# Side-chain recognition between a minibinder and a MarR family regulator

The target is a MarR family transcriptional regulator from Bacillaceae.

Target sequence: MDMEKLFQRIHTMIMSSAKSPKNMSISSVKVADIFGVSPGEIEKGLQELVDAGRVSKITMTESPNYATYQLPGVTTNKVQ

Starting minibinder sequence: MSEKLIEELGYLLAKAIVNKDKKSVKKIIKKIKKKAKNDDDLYDFVVNHIFYLELYADKKNEDVEEKRDFFKEILSEFDEKILRIYLKILEQ

Modelled complex:
Amino acid sequence: MDMEKLFQRIHTMIMSSAKSPKNMSISSVKVADIFGVSPGEIEKGLQELVDAGRVSKITMTESPNYATYQLPGVTTNKVQ
Amino acid sequence: MSEKLIEELGYLLAKAIVNKDKKSVKKIIKKIKKKAKNDDDLYDFVVNHIFYLELYADKKNEDVEEKRDFFKEILSEFDEKILRIYLKILEQ
């Protein structure tokens, strides 16, 4: 699976969000179903994007296969 | 209306469009119109739909425009409000 292309789609989806700060929830199960892979493979790829600092994960969910993402640097201004 | 249901309907719409299942498309539109509390729910539905439709196109190495045109044609006959939201988001 092409994780760079998936990143581009996630970036576009987050930028389309009307929320402030911009964020979107992503179902690893539905993404995996589309690509014919395991949800764990999608979750690993998403975590690699997080580790590389390309997206930020909001860890407020009880369901790891439906997590919320933001672009990096957006949440740093909310510490205050 | 729960954020999870909105996301589910957006995903199911993309799947129906990929399958050229006009009957399912119309049913999904009716359901979101019935369940949506406000225009923000419709907006979120469209954002989710666009995301999943793009993923389907990526999987097949296909241009998404044919699928988008299919949906626009149905919306133009069936629901002007959702069509306006769709066009607005695609222009962003």
């Amino acid at each position: 699976m092409d994780m760079e292309k998936l990143f581009q789609r996630i970036h576009t989806m987050i930028m389309s969000s009307a929320k402030s700060p911009k964020n979107m929830s992503i179902s690893s199960v539905k993404v995996a179903d589309i690509f014919g892979v395991s949800p764990g493979e999608i979750e690993k790829g998403l975590q690699e994007l997080v580790d590389a600092g390309r997206v930020s994960k909001i860890t407020m969910t009880e369901s790891p296969n439906y997590a919320t993402y933001q672009l990096p640097g957006v949440t740093t201004n909310k510490v205050q | 209306m729960s954020e999870k249901l909105i996301e589910e309907l957006g995903y199911l719409l993309a799947k129906a469009i990929v399958n050229k299942d006009k009957k399912s498309v119309k049913k999904i539109i009716k359901k979101i119109k019935k369940k949506a509390k406000n225009d923000d729910d419709l907006y979120d539905f469209v954002v989710n739909h666009i995301f999943y439709l793009e993923l389907y196109a990526d999987k097949k190495n296909e241009d998404v425009e044919e699928k988008r045109d299919f949906f626009k044609e149905i919306l133009s006959e069936f629901d002007e409000k959702i069509l306006r939201i769709y066009l607005k988001i695609l222009e962003q």

All structures here are predictions, and every effect on binding is computed from them rather than measured.

## 1. V47->A

The binder mutation V47->A is computed to be neutral relative to the parent sequence, meaning the best design so far. In the binder's third helix, V47 rests against target S16 and M24, while the shorter alanine reaches only S16. Binder D44 gains a salt bridge to target K19 and a hydrogen bond to the A18 backbone, which may offset the lost packing. The parent sequence is kept.

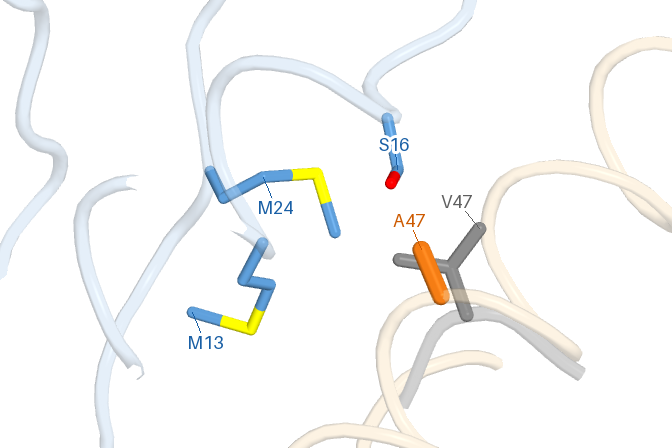
V47->A beside target M13, S16 and M24, with the old side chain in gray, the new one in orange and target residues in blue. Each close-up shows one of several predicted models, with close polar atoms joined by dashes; the discussion ignores those that don't recur across predictions.

## 2. K59->M

K59->M is computed to be unfavorable and is dropped. Farther along the third helix, the lysine lies against target F35, and methionine touches both F35 and I34. The added nonpolar contact does not explain the decline, though the charged tip of lysine may supply something methionine cannot.

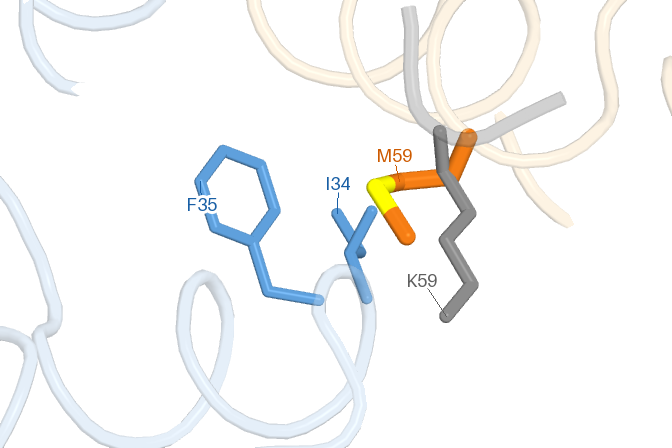
K59->M with target I34 and F35.

## 3. Y52->F

For Y52->F, the computed effect is negligible, so tyrosine stays. Either ring at this third-helix position packs against target K30 and I34, suggesting that the hydroxyl is dispensable. Binder E7 also gains a hydrogen bond to the target's S27 backbone, without evident benefit.

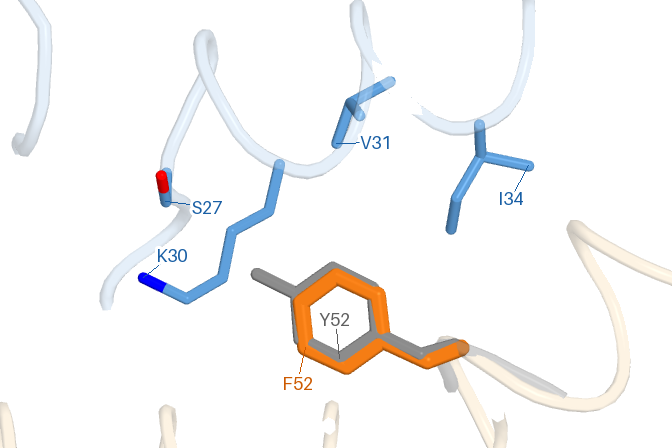
Y52->F near target S27, K30, V31 and I34.

## 4. Y11->S/L55->F

The double mutant Y11->S/L55->F is computed to be strongly unfavorable and is discarded. In the parent sequence, Y11 of the first helix covers target K30 and I34 and hydrogen-bonds to D33. L55, in the third helix, sits among target L6, R9, V31, I34 and F35. Serine removes bulk at one site while phenylalanine adds it at the other. The mutant has no reliably predicted binding mode, and the two effects cannot be separated.

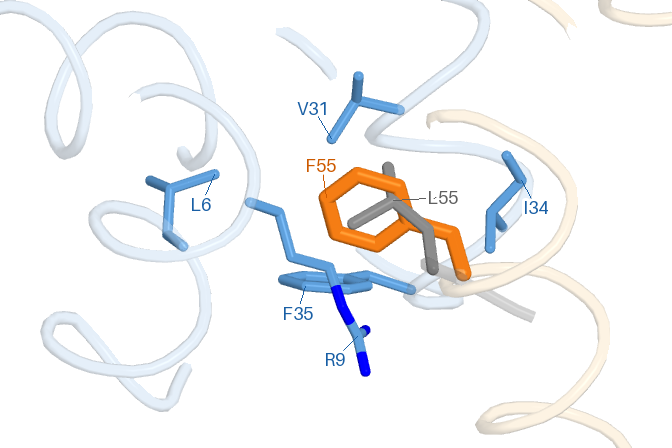
L55->F among target L6, R9, V31, I34 and F35.

## 5. E8->D/Y52->F

Combining E8->D/Y52->F is computed to be neutral, and neither mutation is adopted. The shorter acid in the first helix preserves the salt bridge to target K30, and F52 again packs against K30 and I34. The charge pairing seems to tolerate either chain length, although binder K4 now brings a like charge near K30.

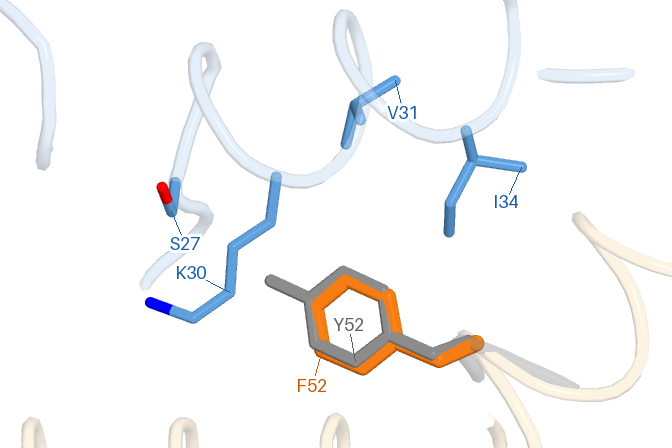
Y52->F with target S27, K30, V31 and I34.

## 6. E54->A/L55->F

E54->A/L55->F is computed to be highly unfavorable, leaving the parent sequence in place. Alanine still touches target R9 but cannot form the glutamate's salt bridge. Next to it, F55 contacts the same target residues as leucine, though similar contacts need not mean an equally good fit. Both mutants containing F55 fare badly, which hints at crowding, but here the lost charge pair could also be responsible.

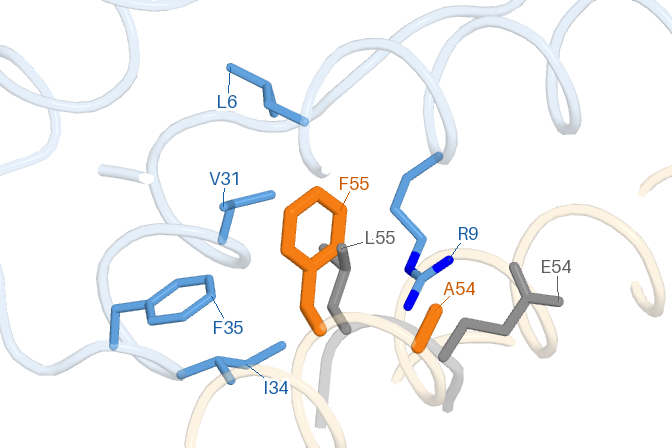
E54->A/L55->F against target L6, R9, V31, I34 and F35.

## 7. Y52->N

On its own, Y52->N is computed to be severely unfavorable and is rejected. With a small amide replacing the ring that lies against target K30 and I34, the binder can no longer be placed with confidence. Since phenylalanine is tolerated, the likely requirement is a broad nonpolar surface to cover the isoleucine and the hydrocarbon stem of the lysine.

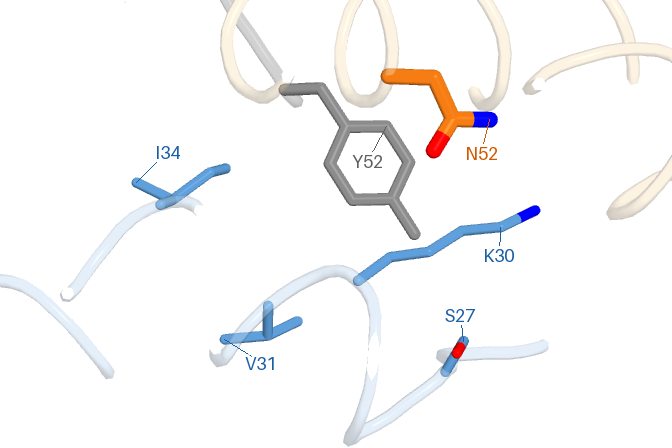
Y52->N beside target S27, K30, V31 and I34.

## 8. E3->L/L55->P

The pair E3->L/L55->P is computed to be unfavorable and is not retained. Early in the first helix, leucine trades a salt bridge with target K19 and a hydrogen bond with S25 for packing against K19 and T68. P55 keeps target I34 and F35 but loses L6, R9 and V31, and proline also tends to distort helices. Either mutation could account for the decline, which new salt bridges elsewhere do not prevent.

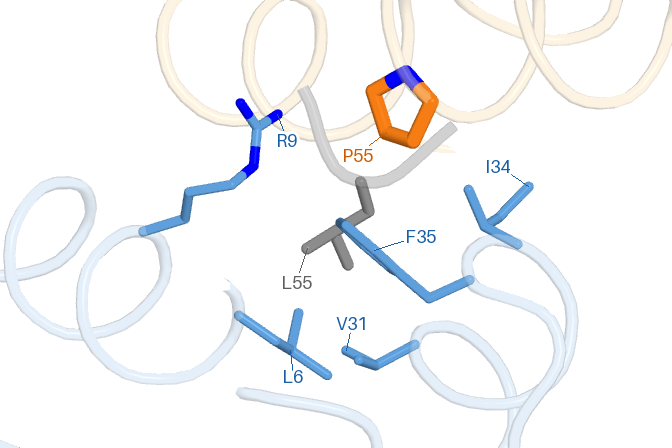
L55->P with target L6, R9, V31, I34 and F35.

## 9. Y11->R

Y11->R is computed to be strongly unfavorable, so Y11 remains. Arginine might in principle pair with target D33, the tyrosine's hydrogen-bond partner, but no dependable complex is predicted. A plausible reason is that it places positive charge beside target K30 while removing nonpolar cover from K30 and I34.

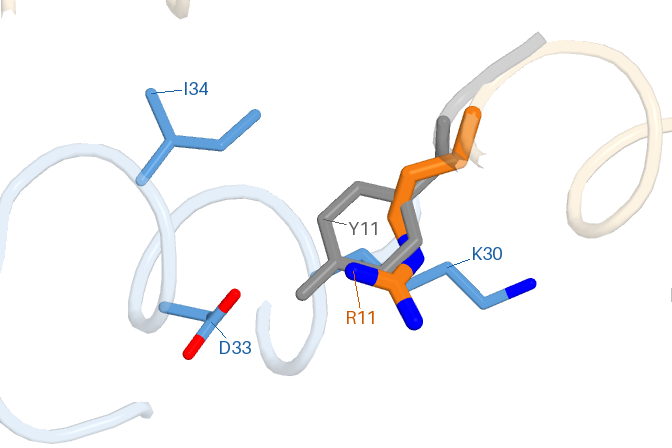
Y11->R near target K30, D33 and I34.

## 10. Y11->L

Y11->L is computed to make little difference, and the parent sequence stands. Leucine keeps the packing against target K30 but gives up I34 and the hydrogen bond to D33. Binder E8 also loses its salt bridge to K30. Set against arginine, this suggests that an uncharged side chain covering K30 matters more than those polar interactions.

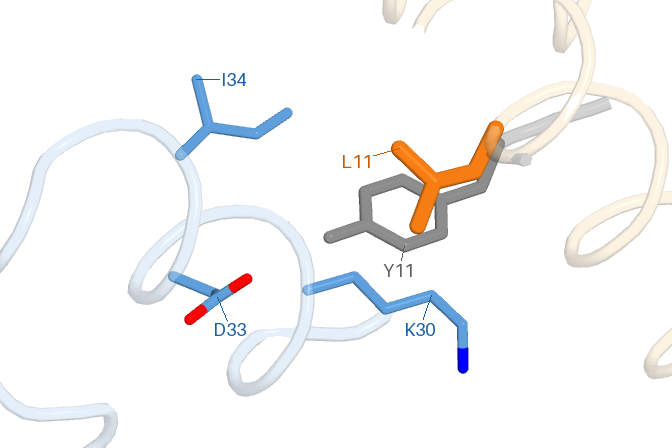
Y11->L near target K30, D33 and I34.

## 11. Y11->I/Y52->A

Together, Y11->I/Y52->A are computed to be very unfavorable, and both are set aside. The mutant lacks both rings that pack against target K30 and I34, and its placement on the target is uncertain. The results with Y11->L and Y52->N make the alanine the likelier cause, although isoleucine branches differently from leucine and may contribute.

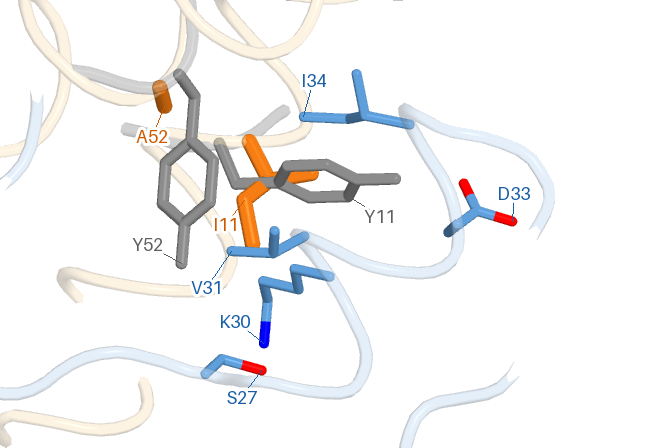
Y11->I/Y52->A laid onto the parent sequence's pose, with target S27, K30, V31, D33 and I34.

## 12. D58->Y

The mutation D58->Y is computed to be unfavorable and goes no further. This third-helix aspartate touches target K5 and forms a salt bridge with R9. Tyrosine keeps K5 and reaches F35, but forfeits the bridge. Beside these basic residues, a negative charge appears to be worth more than extra aromatic packing.

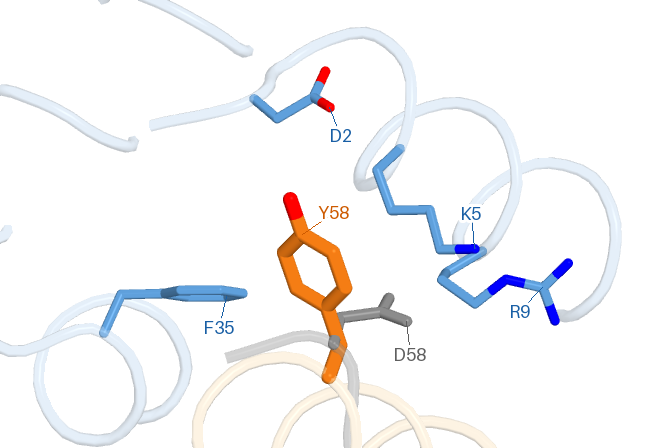
D58->Y with target D2, K5, R9 and F35.

## 13. V47->I/Y56->F

V47->I/Y56->F is computed to be neutral and is not carried forward. Isoleucine keeps target S16 and exchanges M24 for M13, while F56 in the same helix meets target I34 just as tyrosine does. Position 47 seems to accept a range of aliphatic sizes, and the Y56 hydroxyl has no apparent role.

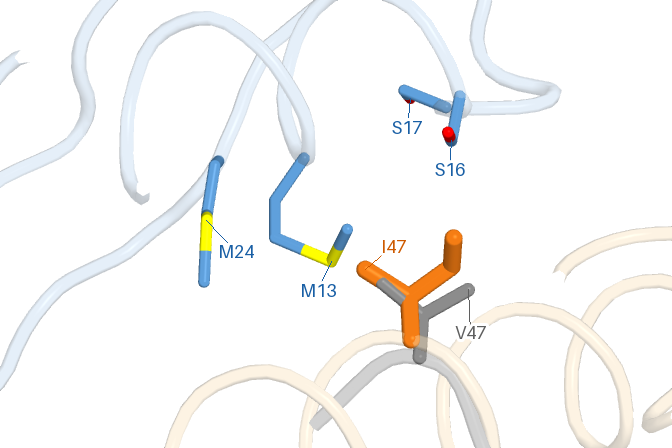
V47->I beside target M13, S16, S17 and M24.

## 14. N48->Y/Y52->F

N48->Y/Y52->F is computed to be favorable and becomes the parent sequence. In the third helix, N48 only grazes target M13 and M24. Tyrosine packs against both and hydrogen-bonds to the backbone of S25 in a target strand, while binder E3 loses its own bond to S25. F52 preserves the contacts with target K30 and I34.

Because Y52->F alone is neutral, the gain probably comes from Y48. Flexible methionine side chains mold well to an aromatic ring, and the hydroxyl can anchor that ring to the target's main chain.

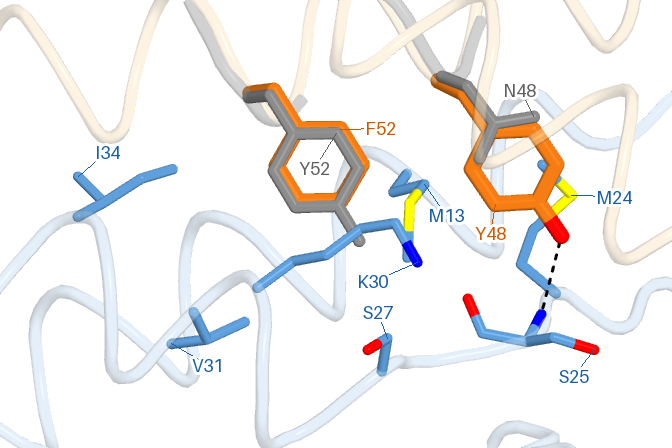
N48->Y/Y52->F with target M13, M24, S25, S27, K30, V31 and I34.

## 15. Y43->Q

On this new background, Y43->Q is computed to be favorable and joins Y48 and F52 in the parent sequence. Y43, in the third helix, packs against A18 in a target loop but no longer makes the starting design's hydrogen bond to the S16 backbone. Glutamine restores that bond and keeps the A18 contact, which binder D44 now shares. A slender, flexible amide may reach this backbone more easily than a rigid ring.

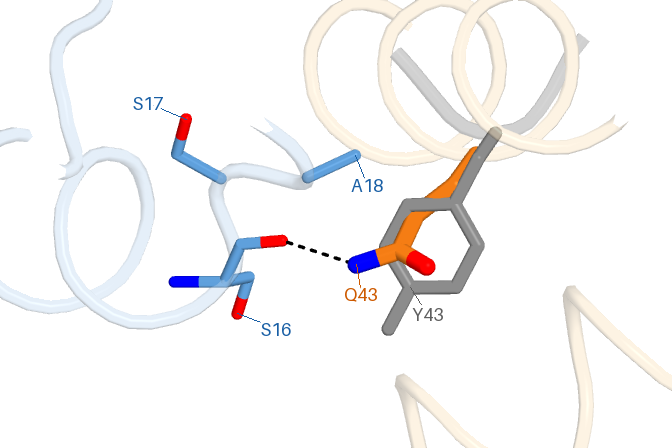
Y43->Q beside target S16, S17 and A18.

## 16. I50->F

I50->F is computed to be unfavorable, and isoleucine is kept. Neither side chain at this third-helix position makes lasting contact with the target, so direct contacts offer no explanation. Binder E7 loses its hydrogen bond to the target's S27 backbone, perhaps because the larger ring disturbs the binder's own packing.

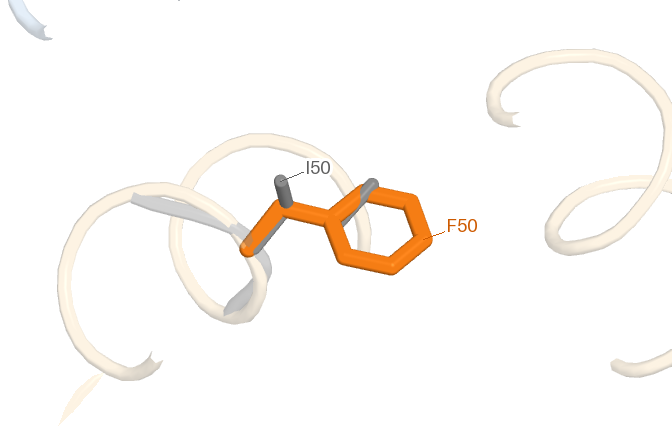
I50->F, with no target residue near enough to be drawn.

## 17. Y48->N/K59->M

The mutant Y48->N/K59->M is computed to be strongly unfavorable and is rejected. Asparagine again scarcely reaches target M13 and M24 and loses the bond to the S25 backbone. M59 still touches target F35 but cannot donate the hydrogen bond that K59 now makes to its backbone. The decline exceeds that of K59->M on the earlier background, consistent with an important role for Y48.

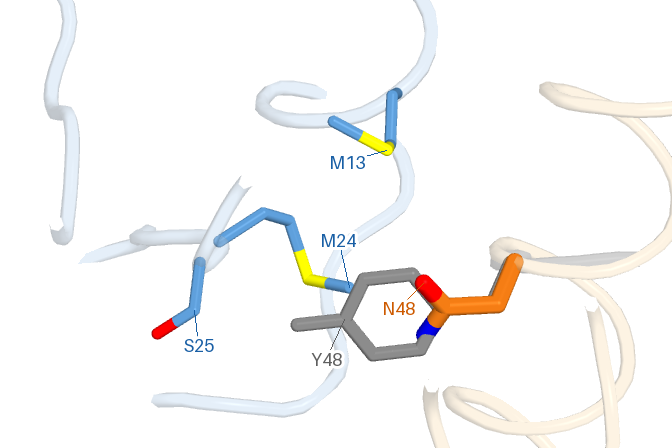
Y48->N with target M13, M24 and S25.

## 18. E54->M/K59->M

E54->M/K59->M is computed to be unfavorable, so the parent sequence is unchanged. The methionines maintain packing against target R9 and F35, respectively, but lose the salt bridge to R9 and the hydrogen bond to the F35 backbone. Since K59->M is unfavorable by itself, the contribution of E54 remains unresolved.

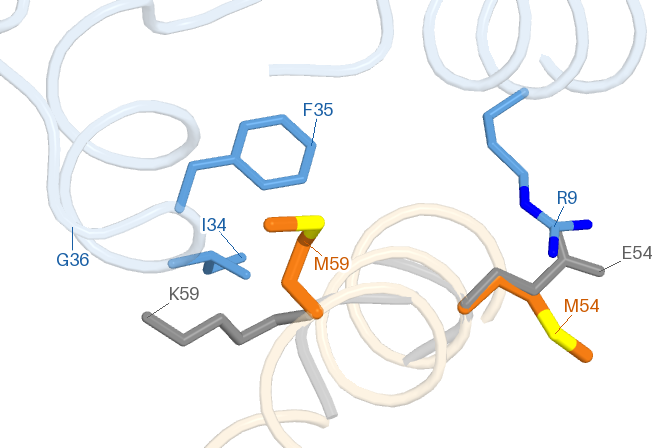
E54->M/K59->M near target R9, I34, F35 and G36.

## The final design and what the target wants

The best design is mutant 15, which carries Y43->Q/N48->Y/Y52->F. It has a confidently predicted interface and is computed to be far more favorable than the starting minibinder.

Final sequence: MSEKLIEELGYLLAKAIVNKDKKSVKKIIKKIKKKAKNDDDLQDFVVYHIFFLELYADKKNEDVEEKRDFFKEILSEFDEKILRIYLKILEQ

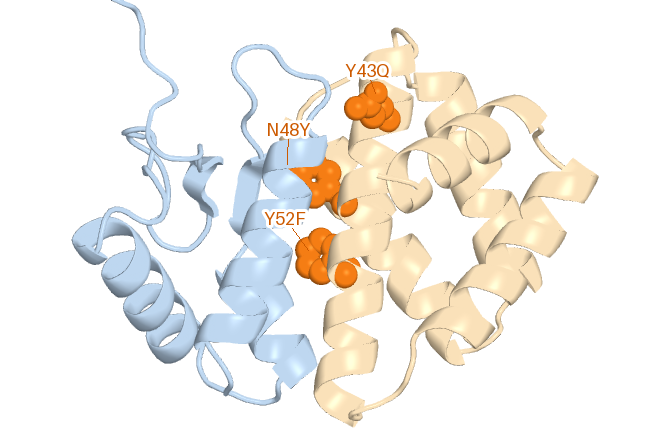
The whole final complex, with the target in pale blue, the binder in pale orange and the side chains that differ from the start as orange spheres.

The predictions favor a nonpolar center built on the binder's third helix. Position 52 needs an aromatic ring over target K30 and I34, and tyrosine at 48 covers target M13 and M24 while bonding to the S25 backbone. Binder F51, never varied, and L55 fill the surface around target L6, R9 and V31. In the first helix, tyrosine or leucine at 11 suits target K30.

Around this center, the predictions favor polar partners: glutamine at 43 for the target's S16 backbone, aspartate at 58 and probably glutamate at 54 for R9, and lysine at 59 beside F35. Conservative changes at binder positions 8, 47 and 56 appear to be tolerated.

The models argue against small side chains at 48 or 52, arginine at 11 and phenylalanine at 50. Phenylalanine and proline at 55 are also suspect, although neither is tested alone. At 58 and 59, trading a charged side chain for more nonpolar contact is predicted to weaken binding.